Client: The target is a transglycosylase from Paenibacillus alvei: MNCTCNQCKHEFDIDVQSRVLFDDVEEMYFTCPKCSEHYRVTVSNTDIRKKIKQIQKATADGNVNRMKKLKKQVNKMVEDLKEEVKNHG

The starting design is an antibody Fv: VH: QVQLQQSGTELKKPGASVKISCKATGYTFTKYHIEWIKQRPGHGLEWIGEISIRRGRANYNENFKGKATFTANTSSNTVYMQLSSLTSEDSAVYYCARGKYLQPFAYWGQGTLVTVSA VL: DIVMTQSQKFMSTSVGDRVSVTCKASQNVHGFVAWYQEKPGQSPKTLIYSATKRQSGVPDRFTGSASGTDFTLTITNVQSEDLAEYFCQQDLQRPFTFGGGTKLEIK

A model of the two together, with the target as the first chain:
Amino acid sequence: MNCTCNQCKHEFDIDVQSRVLFDDVEEMYFTCPKCSEHYRVTVSNTDIRKKIKQIQKATADGNVNRMKKLKKQVNKMVEDLKEEVKNHG
Amino acid sequence: QVQLQQSGTELKKPGASVKISCKATGYTFTKYHIEWIKQRPGHGLEWIGEISIRRGRANYNENFKGKATFTANTSSNTVYMQLSSLTSEDSAVYYCARGKYLQPFAYWGQGTLVTVSA
Amino acid sequence: DIVMTQSQKFMSTSVGDRVSVTCKASQNVHGFVAWYQEKPGQSPKTLIYSATKRQSGVPDRFTGSASGTDFTLTITNVQSEDLAEYFCQQDLQRPFTFGGGTKLEIK
């Protein structure tokens, strides 16, 4: 996937990385290889990652209703975690 | 105005313990970590670890597990670092600094000199 | 652990010059590098974060740059008050690690 850096306008292929912010909270991100501008993709914790695996299973099983319910739960969990990360170190 | 005020110079004998305080003012204490850094003459800077005030949880550099212990008193906006079983290698200046994810250690305490001698 | 190497322990320069302090990471740190200035008798002060971003209140004669695992702090128009030791640090992952420092002497 190619993108253009908002800061320096360099074009590059996105290379998504992960790192631990604190405890079990991880950030998925990529950086511009020219100017090092940081771009956050999402955050997750252990509970979110477990739910994502349940979504993958529900999708593979063809259980559309369960998949949709789990996706809605994960979206809320991610938004709550984003707020936690914003407000605390 | 963000300020980290550390306790004063400590003179200790080998085998003793020391407890250094770091009092934070000028910001919401529970929104940041407190980081601890060791500086020995000629040895640069070494990260000891950090404590999350809100979670009450500490992360230690493996080299300092069993040596350093962090605690916090949210009533007094103060973090403490205890160093146990002191040796001459623990003689250093110790800094506290305010940390947060994806942010630099922008605010440092003035440092606390610990001298360990027989 | 990620090792940060500052190969030059001492550098000497004159007022008005351009000087570059270098730092090499033992692996890709994705631009998570800070630079600190420690003047005699003072605690460290942050100059640069995220490899290239200047901390508020830092003169624009201080700039950071990155190329792969090589990081550079460049000081243009060096001033007498720039007499200090300069440290790089990675904050990608714990334990956070510092370079060994570079002492800048000014004549």

How does it sit?

Consultant: Every structure and binding outcome here comes from computer prediction, with nothing measured. Numbering is sequential along each chain, and residues without a heavy-chain or light-chain label are the target's.

Heavy-chain Lys31, His33 and Ser52 hydrogen-bond to Gly89, where the target sequence ends. Heavy-chain Tyr101 lies against Leu21, Phe22 and His88, while CDR-H2 arginines form salt bridges with Asp23 and Glu84. Light-chain His30 and Phe32 together cover the strand residues Gln17, Arg19, Tyr29 and His38.

Client: What comes of changing heavy-chain lysine 31 to leucine in CDR-H1, along with heavy-chain leucine 102 to proline in CDR-H3?

Consultant: The mutant is a better predicted binder and becomes the template, the design that further replacements build on. The lysine had a backbone hydrogen bond with Gly89, whereas the new leucine rests against Asn87 and bonds to His88 through its backbone. The proline gives up a contact with His38, though it may stiffen the loop. Neither replacement can be credited alone.

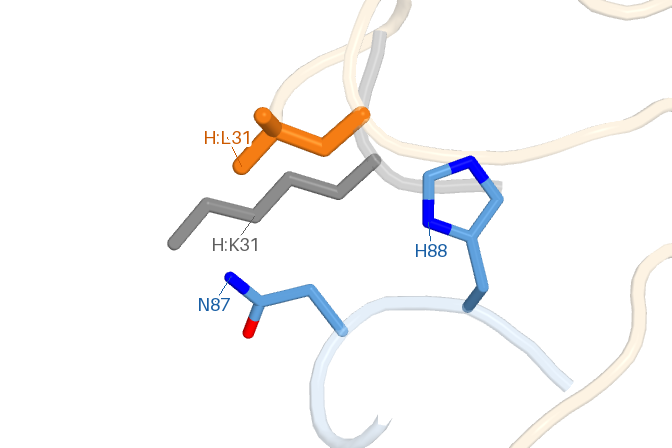
Heavy-chain lysine 31 to leucine near Asn87 and His88, with the old side chain gray, the new one orange and target residues blue. Only one of the repeated predictions is pictured each time, with dashes for its possible hydrogen bonds; a bond that most other predictions lack is treated as absent in the text.

Client: And heavy-chain glycine 99 to leucine, in CDR-H3?

Consultant: That gives a better predicted binder, so it is carried forward. Glycine only grazed Gly89, but leucine presses against His88, and heavy-chain His33 and Ser52 gain hydrogen bonds to Asp23. The nonpolar side chain probably fills space left open beside the target's tail.

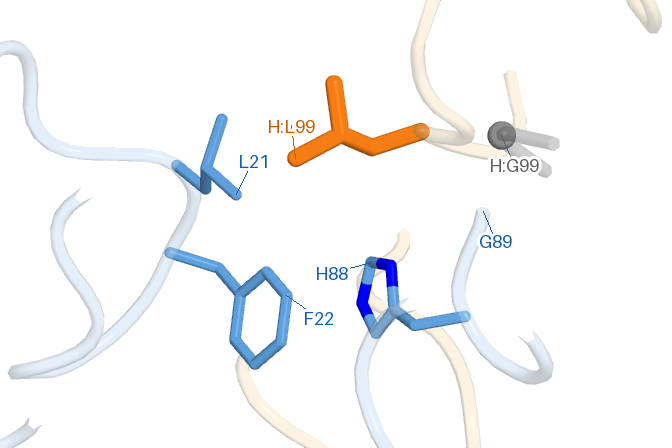
Heavy-chain glycine 99 to leucine, with target Leu21, Phe22, His88 and Gly89.

Client: What about heavy-chain proline 104 to methionine, in the same loop?

Consultant: It is a poorer predicted binder, and the template stands. Neither residue keeps contact with the target, yet heavy-chain His33 loses its hydrogen bond to His88, and heavy-chain Tyr101 trades Arg19 and the Leu21 backbone for Arg40. Proline's rigid ring may help shape the loop.

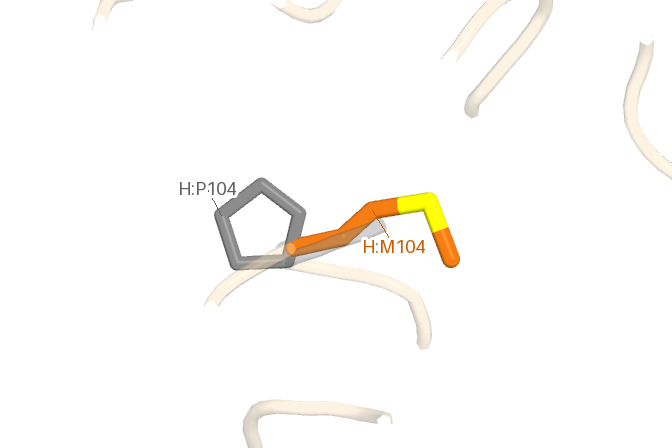
Heavy-chain proline 104 to methionine, with no target residue close enough to draw.

Client: How does light-chain glutamine 55 to glutamate fare, in CDR-L2?

Consultant: The result is a poorer predicted binder, which is set aside. The position has no lasting target contact before or after, but heavy-chain His33 and Tyr101 lose their respective bonds to His88 and Leu21. The contacts do not explain how the added charge would do that.

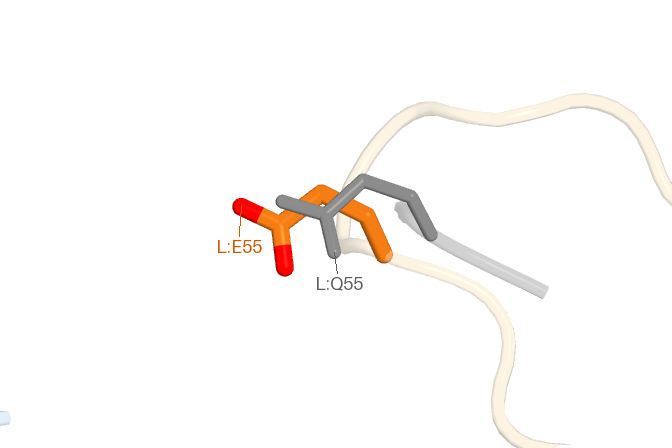
Light-chain glutamine 55 to glutamate, with no target residue near enough to show.

Client: Suppose we change heavy-chain leucine 99 to tyrosine?

Consultant: You get a poorer predicted binder, so leucine stays. Tyrosine still meets His88, but heavy-chain Tyr101 exchanges its Arg19 contact and Leu21 bond for Glu27 and Arg40. The larger ring may be nudging its neighbour aside.

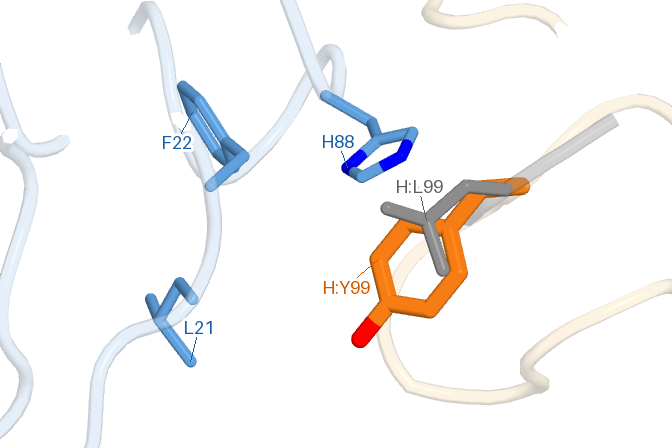
Heavy-chain leucine 99 to tyrosine, with target Leu21, Phe22 and His88.

Client: What of light-chain serine 50 to glycine in CDR-L2, with light-chain aspartate 91 to glycine in CDR-L3?

Consultant: This mutant is a comparable predicted binder, and the template is unchanged. Light-chain position 50 only brushes the target either way. Removing the aspartate costs a salt bridge with Arg19, although the backbone hydrogen bond survives. The antibody shifts and heavy-chain Arg57 gains a salt bridge with Asp23, which may compensate.

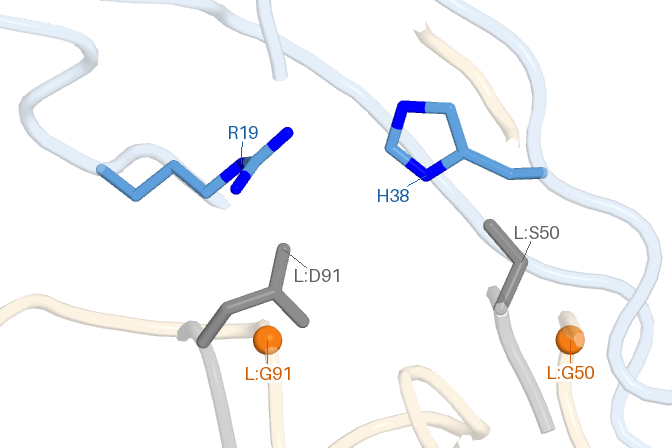
Light-chain serine 50 to glycine and aspartate 91 to glycine, with target Arg19 and His38.

Client: And heavy-chain threonine 28 to lysine in CDR-H1, paired with heavy-chain proline 104 to methionine?

Consultant: Together they make a poorer predicted binder, and both are dropped. Neither position engages the target steadily, before or after. The His88, Arg19 and Leu21 contacts lost with methionine alone go again, suggesting that it is responsible and that the lysine offers no rescue.

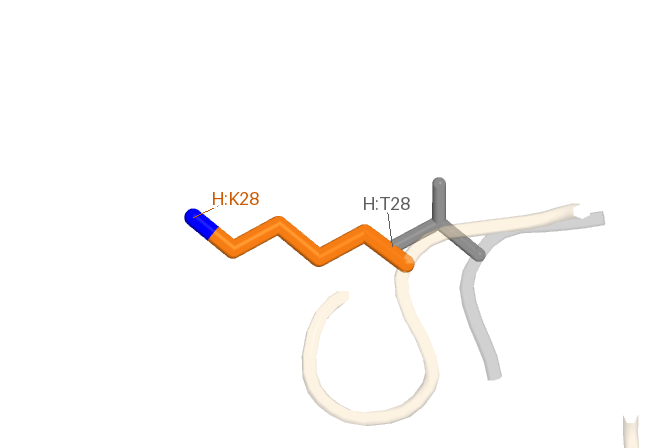
Heavy-chain threonine 28 to lysine, with no target residue within drawing range.

Client: What does heavy-chain leucine 31 to tyrosine do?

Consultant: It yields a better predicted binder, which becomes the template. Leucine touched Asn87 and bonded to His88, while tyrosine lies against His88 and makes a backbone-to-backbone hydrogen bond with Gly89. Heavy-chain His33 also releases His88 to touch and hydrogen-bond Gly89. An aromatic ring suits histidine's flat face and plausibly aligns the tail with CDR-H1.

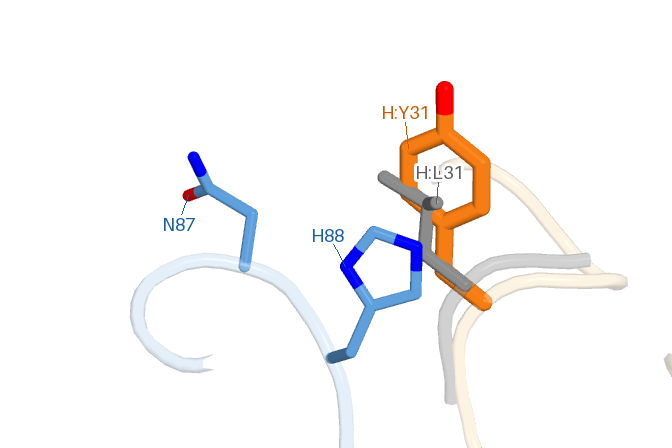
Heavy-chain leucine 31 to tyrosine, with target Asn87 and His88.

Client: How about heavy-chain histidine 33 to asparagine in CDR-H1, plus light-chain aspartate 91 to glycine?

Consultant: That is a far poorer predicted binder, and neither is kept. Asparagine preserves the hydrogen bond to Asp23 but loses histidine's hold on Phe22 and Gly89. The glycine scarcely reaches Arg19, losing both salt bridge and backbone bond. Since that glycine was tolerated in another pairing, the missing histidine ring is the likelier cause, though it is not isolated here.

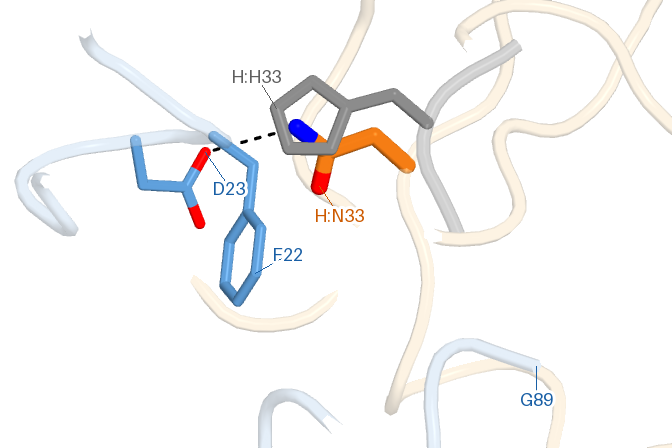
Heavy-chain histidine 33 to asparagine, with target Phe22, Asp23 and Gly89.

Client: And heavy-chain tyrosine 101 to isoleucine, in CDR-H3?

Consultant: A poorer predicted binder results, so tyrosine remains. Isoleucine still touches Leu21 and adds a backbone bond with His88, but the Arg19 contact and the hydrogen bond to Leu21 disappear. This site seems to favor tyrosine's reach and polar tip over nonpolar bulk alone.

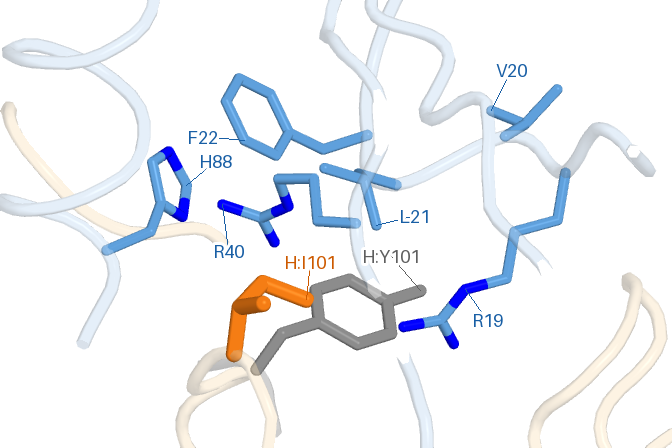
Heavy-chain tyrosine 101 to isoleucine, with target Arg19, Val20, Leu21, Phe22, Arg40 and His88.

Client: What happens with heavy-chain leucine 99 to isoleucine?

Consultant: The mutant is a far poorer predicted binder and is discarded. Leucine sits against Gly89 in this template, and so does isoleucine, but heavy-chain Tyr31 and His33 lose their hydrogen bonds to that residue. Isoleucine branches closer to the backbone, which may unseat the tail despite its equal size.

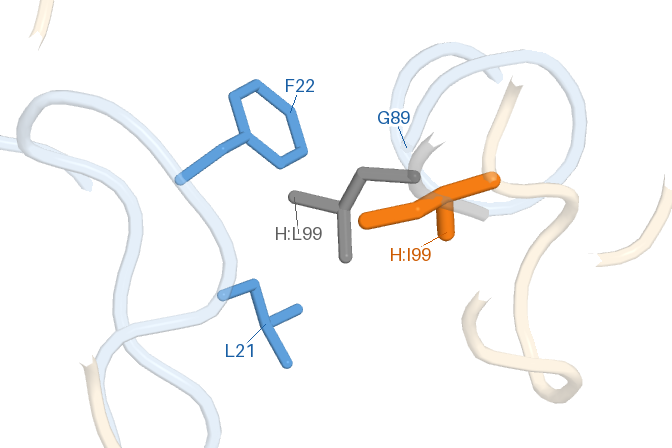
Heavy-chain leucine 99 to isoleucine, with target Leu21, Phe22 and Gly89.

Client: How does heavy-chain tyrosine 32 to glutamine compare, in CDR-H1?

Consultant: It is a poorer predicted binder than the template, which stays. Tyrosine lines Asn87, His88 and Gly89 and hydrogen-bonds to the Asn87 backbone, whereas glutamine sustains no contact. A flexible amide apparently cannot supply the ring's broad surface.

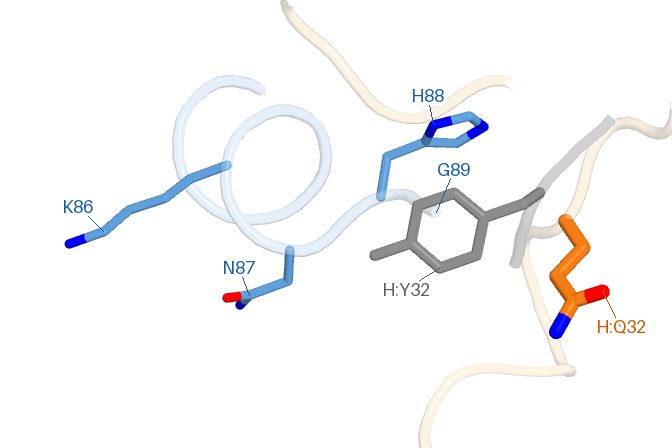
Heavy-chain tyrosine 32 to glutamine, with target Lys86, Asn87, His88 and Gly89.

Client: And heavy-chain alanine 106 to leucine, in CDR-H3?

Consultant: This makes a far poorer predicted binder, so alanine is retained. Neither side chain has a stable target contact, yet heavy-chain Tyr31 and His33 lose their backbone bonds with Gly89. The effect looks indirect, perhaps from crowding at the base of the loop.

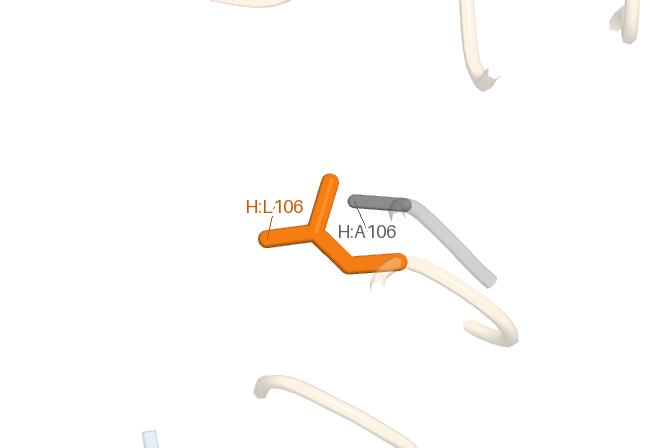
Heavy-chain alanine 106 to leucine, with no target residue close enough to appear.

Client: What about heavy-chain leucine 99 to methionine?

Consultant: Methionine gives a poorer predicted binder and is not adopted. Where leucine rests on Gly89, it only skims Leu21, His88 and Gly89, and CDR-H1 loses hydrogen bonds to Gly89. With glycine, tyrosine and isoleucine also trailing leucine, exact shape seems to matter here more than size or hydrophobicity.

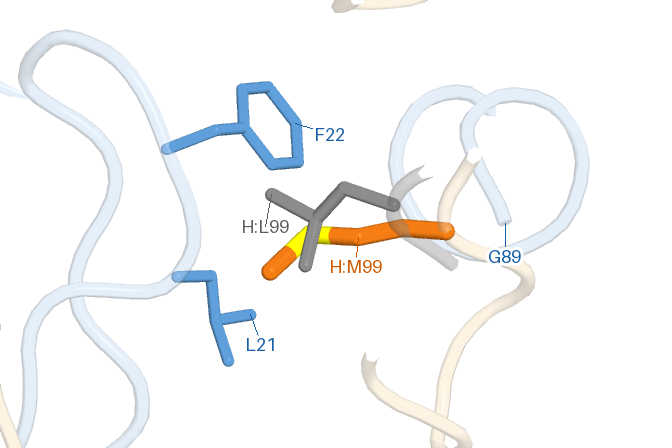
Heavy-chain leucine 99 to methionine, with target Leu21, Phe22 and Gly89.

Client: And light-chain arginine 94 to leucine, in CDR-L3?

Consultant: It is a far poorer predicted binder, and the template holds. Arginine hydrogen-bonds to the backbone of Val20 and Leu21, which a leucine side chain cannot do. That may remove an anchor on the strand, but the mutant's placement is too uncertain to describe its contacts.

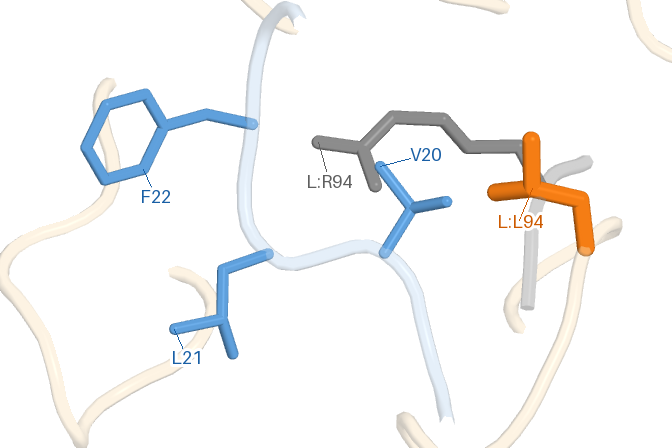
Light-chain arginine 94 to leucine, with target Val20, Leu21 and Phe22.

Client: Which design comes out best overall?

Consultant: The one carrying heavy-chain lysine 31 to tyrosine, glycine 99 to leucine and leucine 102 to proline. It is a far better predicted binder than the start, with a confidently modelled interface.

Its sequence is: VH: QVQLQQSGTELKKPGASVKISCKATGYTFTYYHIEWIKQRPGHGLEWIGEISIRRGRANYNENFKGKATFTANTSSNTVYMQLSSLTSEDSAVYYCARLKYPQPFAYWGQGTLVTVSA VL: DIVMTQSQKFMSTSVGDRVSVTCKASQNVHGFVAWYQEKPGQSPKTLIYSATKRQSGVPDRFTGSASGTDFTLTITNVQSEDLAEYFCQQDLQRPFTFGGGTKLEIK

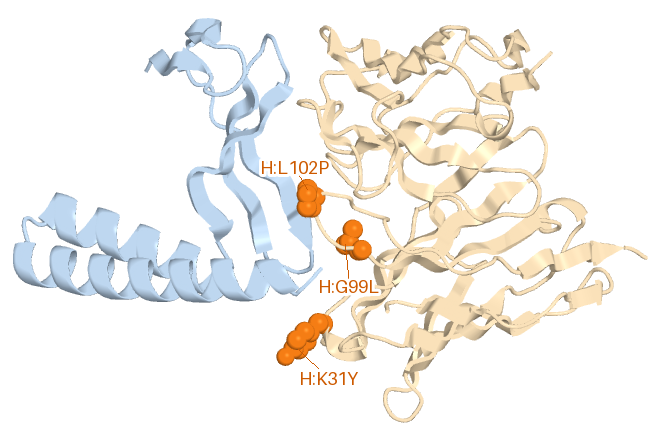
The whole final complex, with the target pale blue, the binder pale orange and side chains that differ from the start as orange spheres.

Client: So what does this target want from a binder?

Consultant: The predictions favor a close fit around its tail, Asn87 to Gly89. That means aromatic rings at heavy-chain Tyr31 and Tyr32, leucine at heavy-chain position 99, and probably heavy-chain His33 to link Gly89 with Phe22 and Asp23.

Along the strands, they favor long hydrogen-bonding side chains, heavy-chain Tyr101 and light-chain Arg94, that reach the backbone around Leu21. The rings of light-chain His30 and Phe32 on Tyr29, and the charges of heavy-chain Arg55 and light-chain Lys53 opposite Asp23 and Glu37, also feature but are untested by replacement.

The predictions disfavor swapping those long hydrogen-bonding side chains for purely nonpolar ones, or reshaping heavy-chain Leu99. They also favor keeping heavy-chain Pro104, heavy-chain Ala106 and light-chain Gln55, where added flexibility, bulk and negative charge, respectively, appear to disturb the interface from a distance.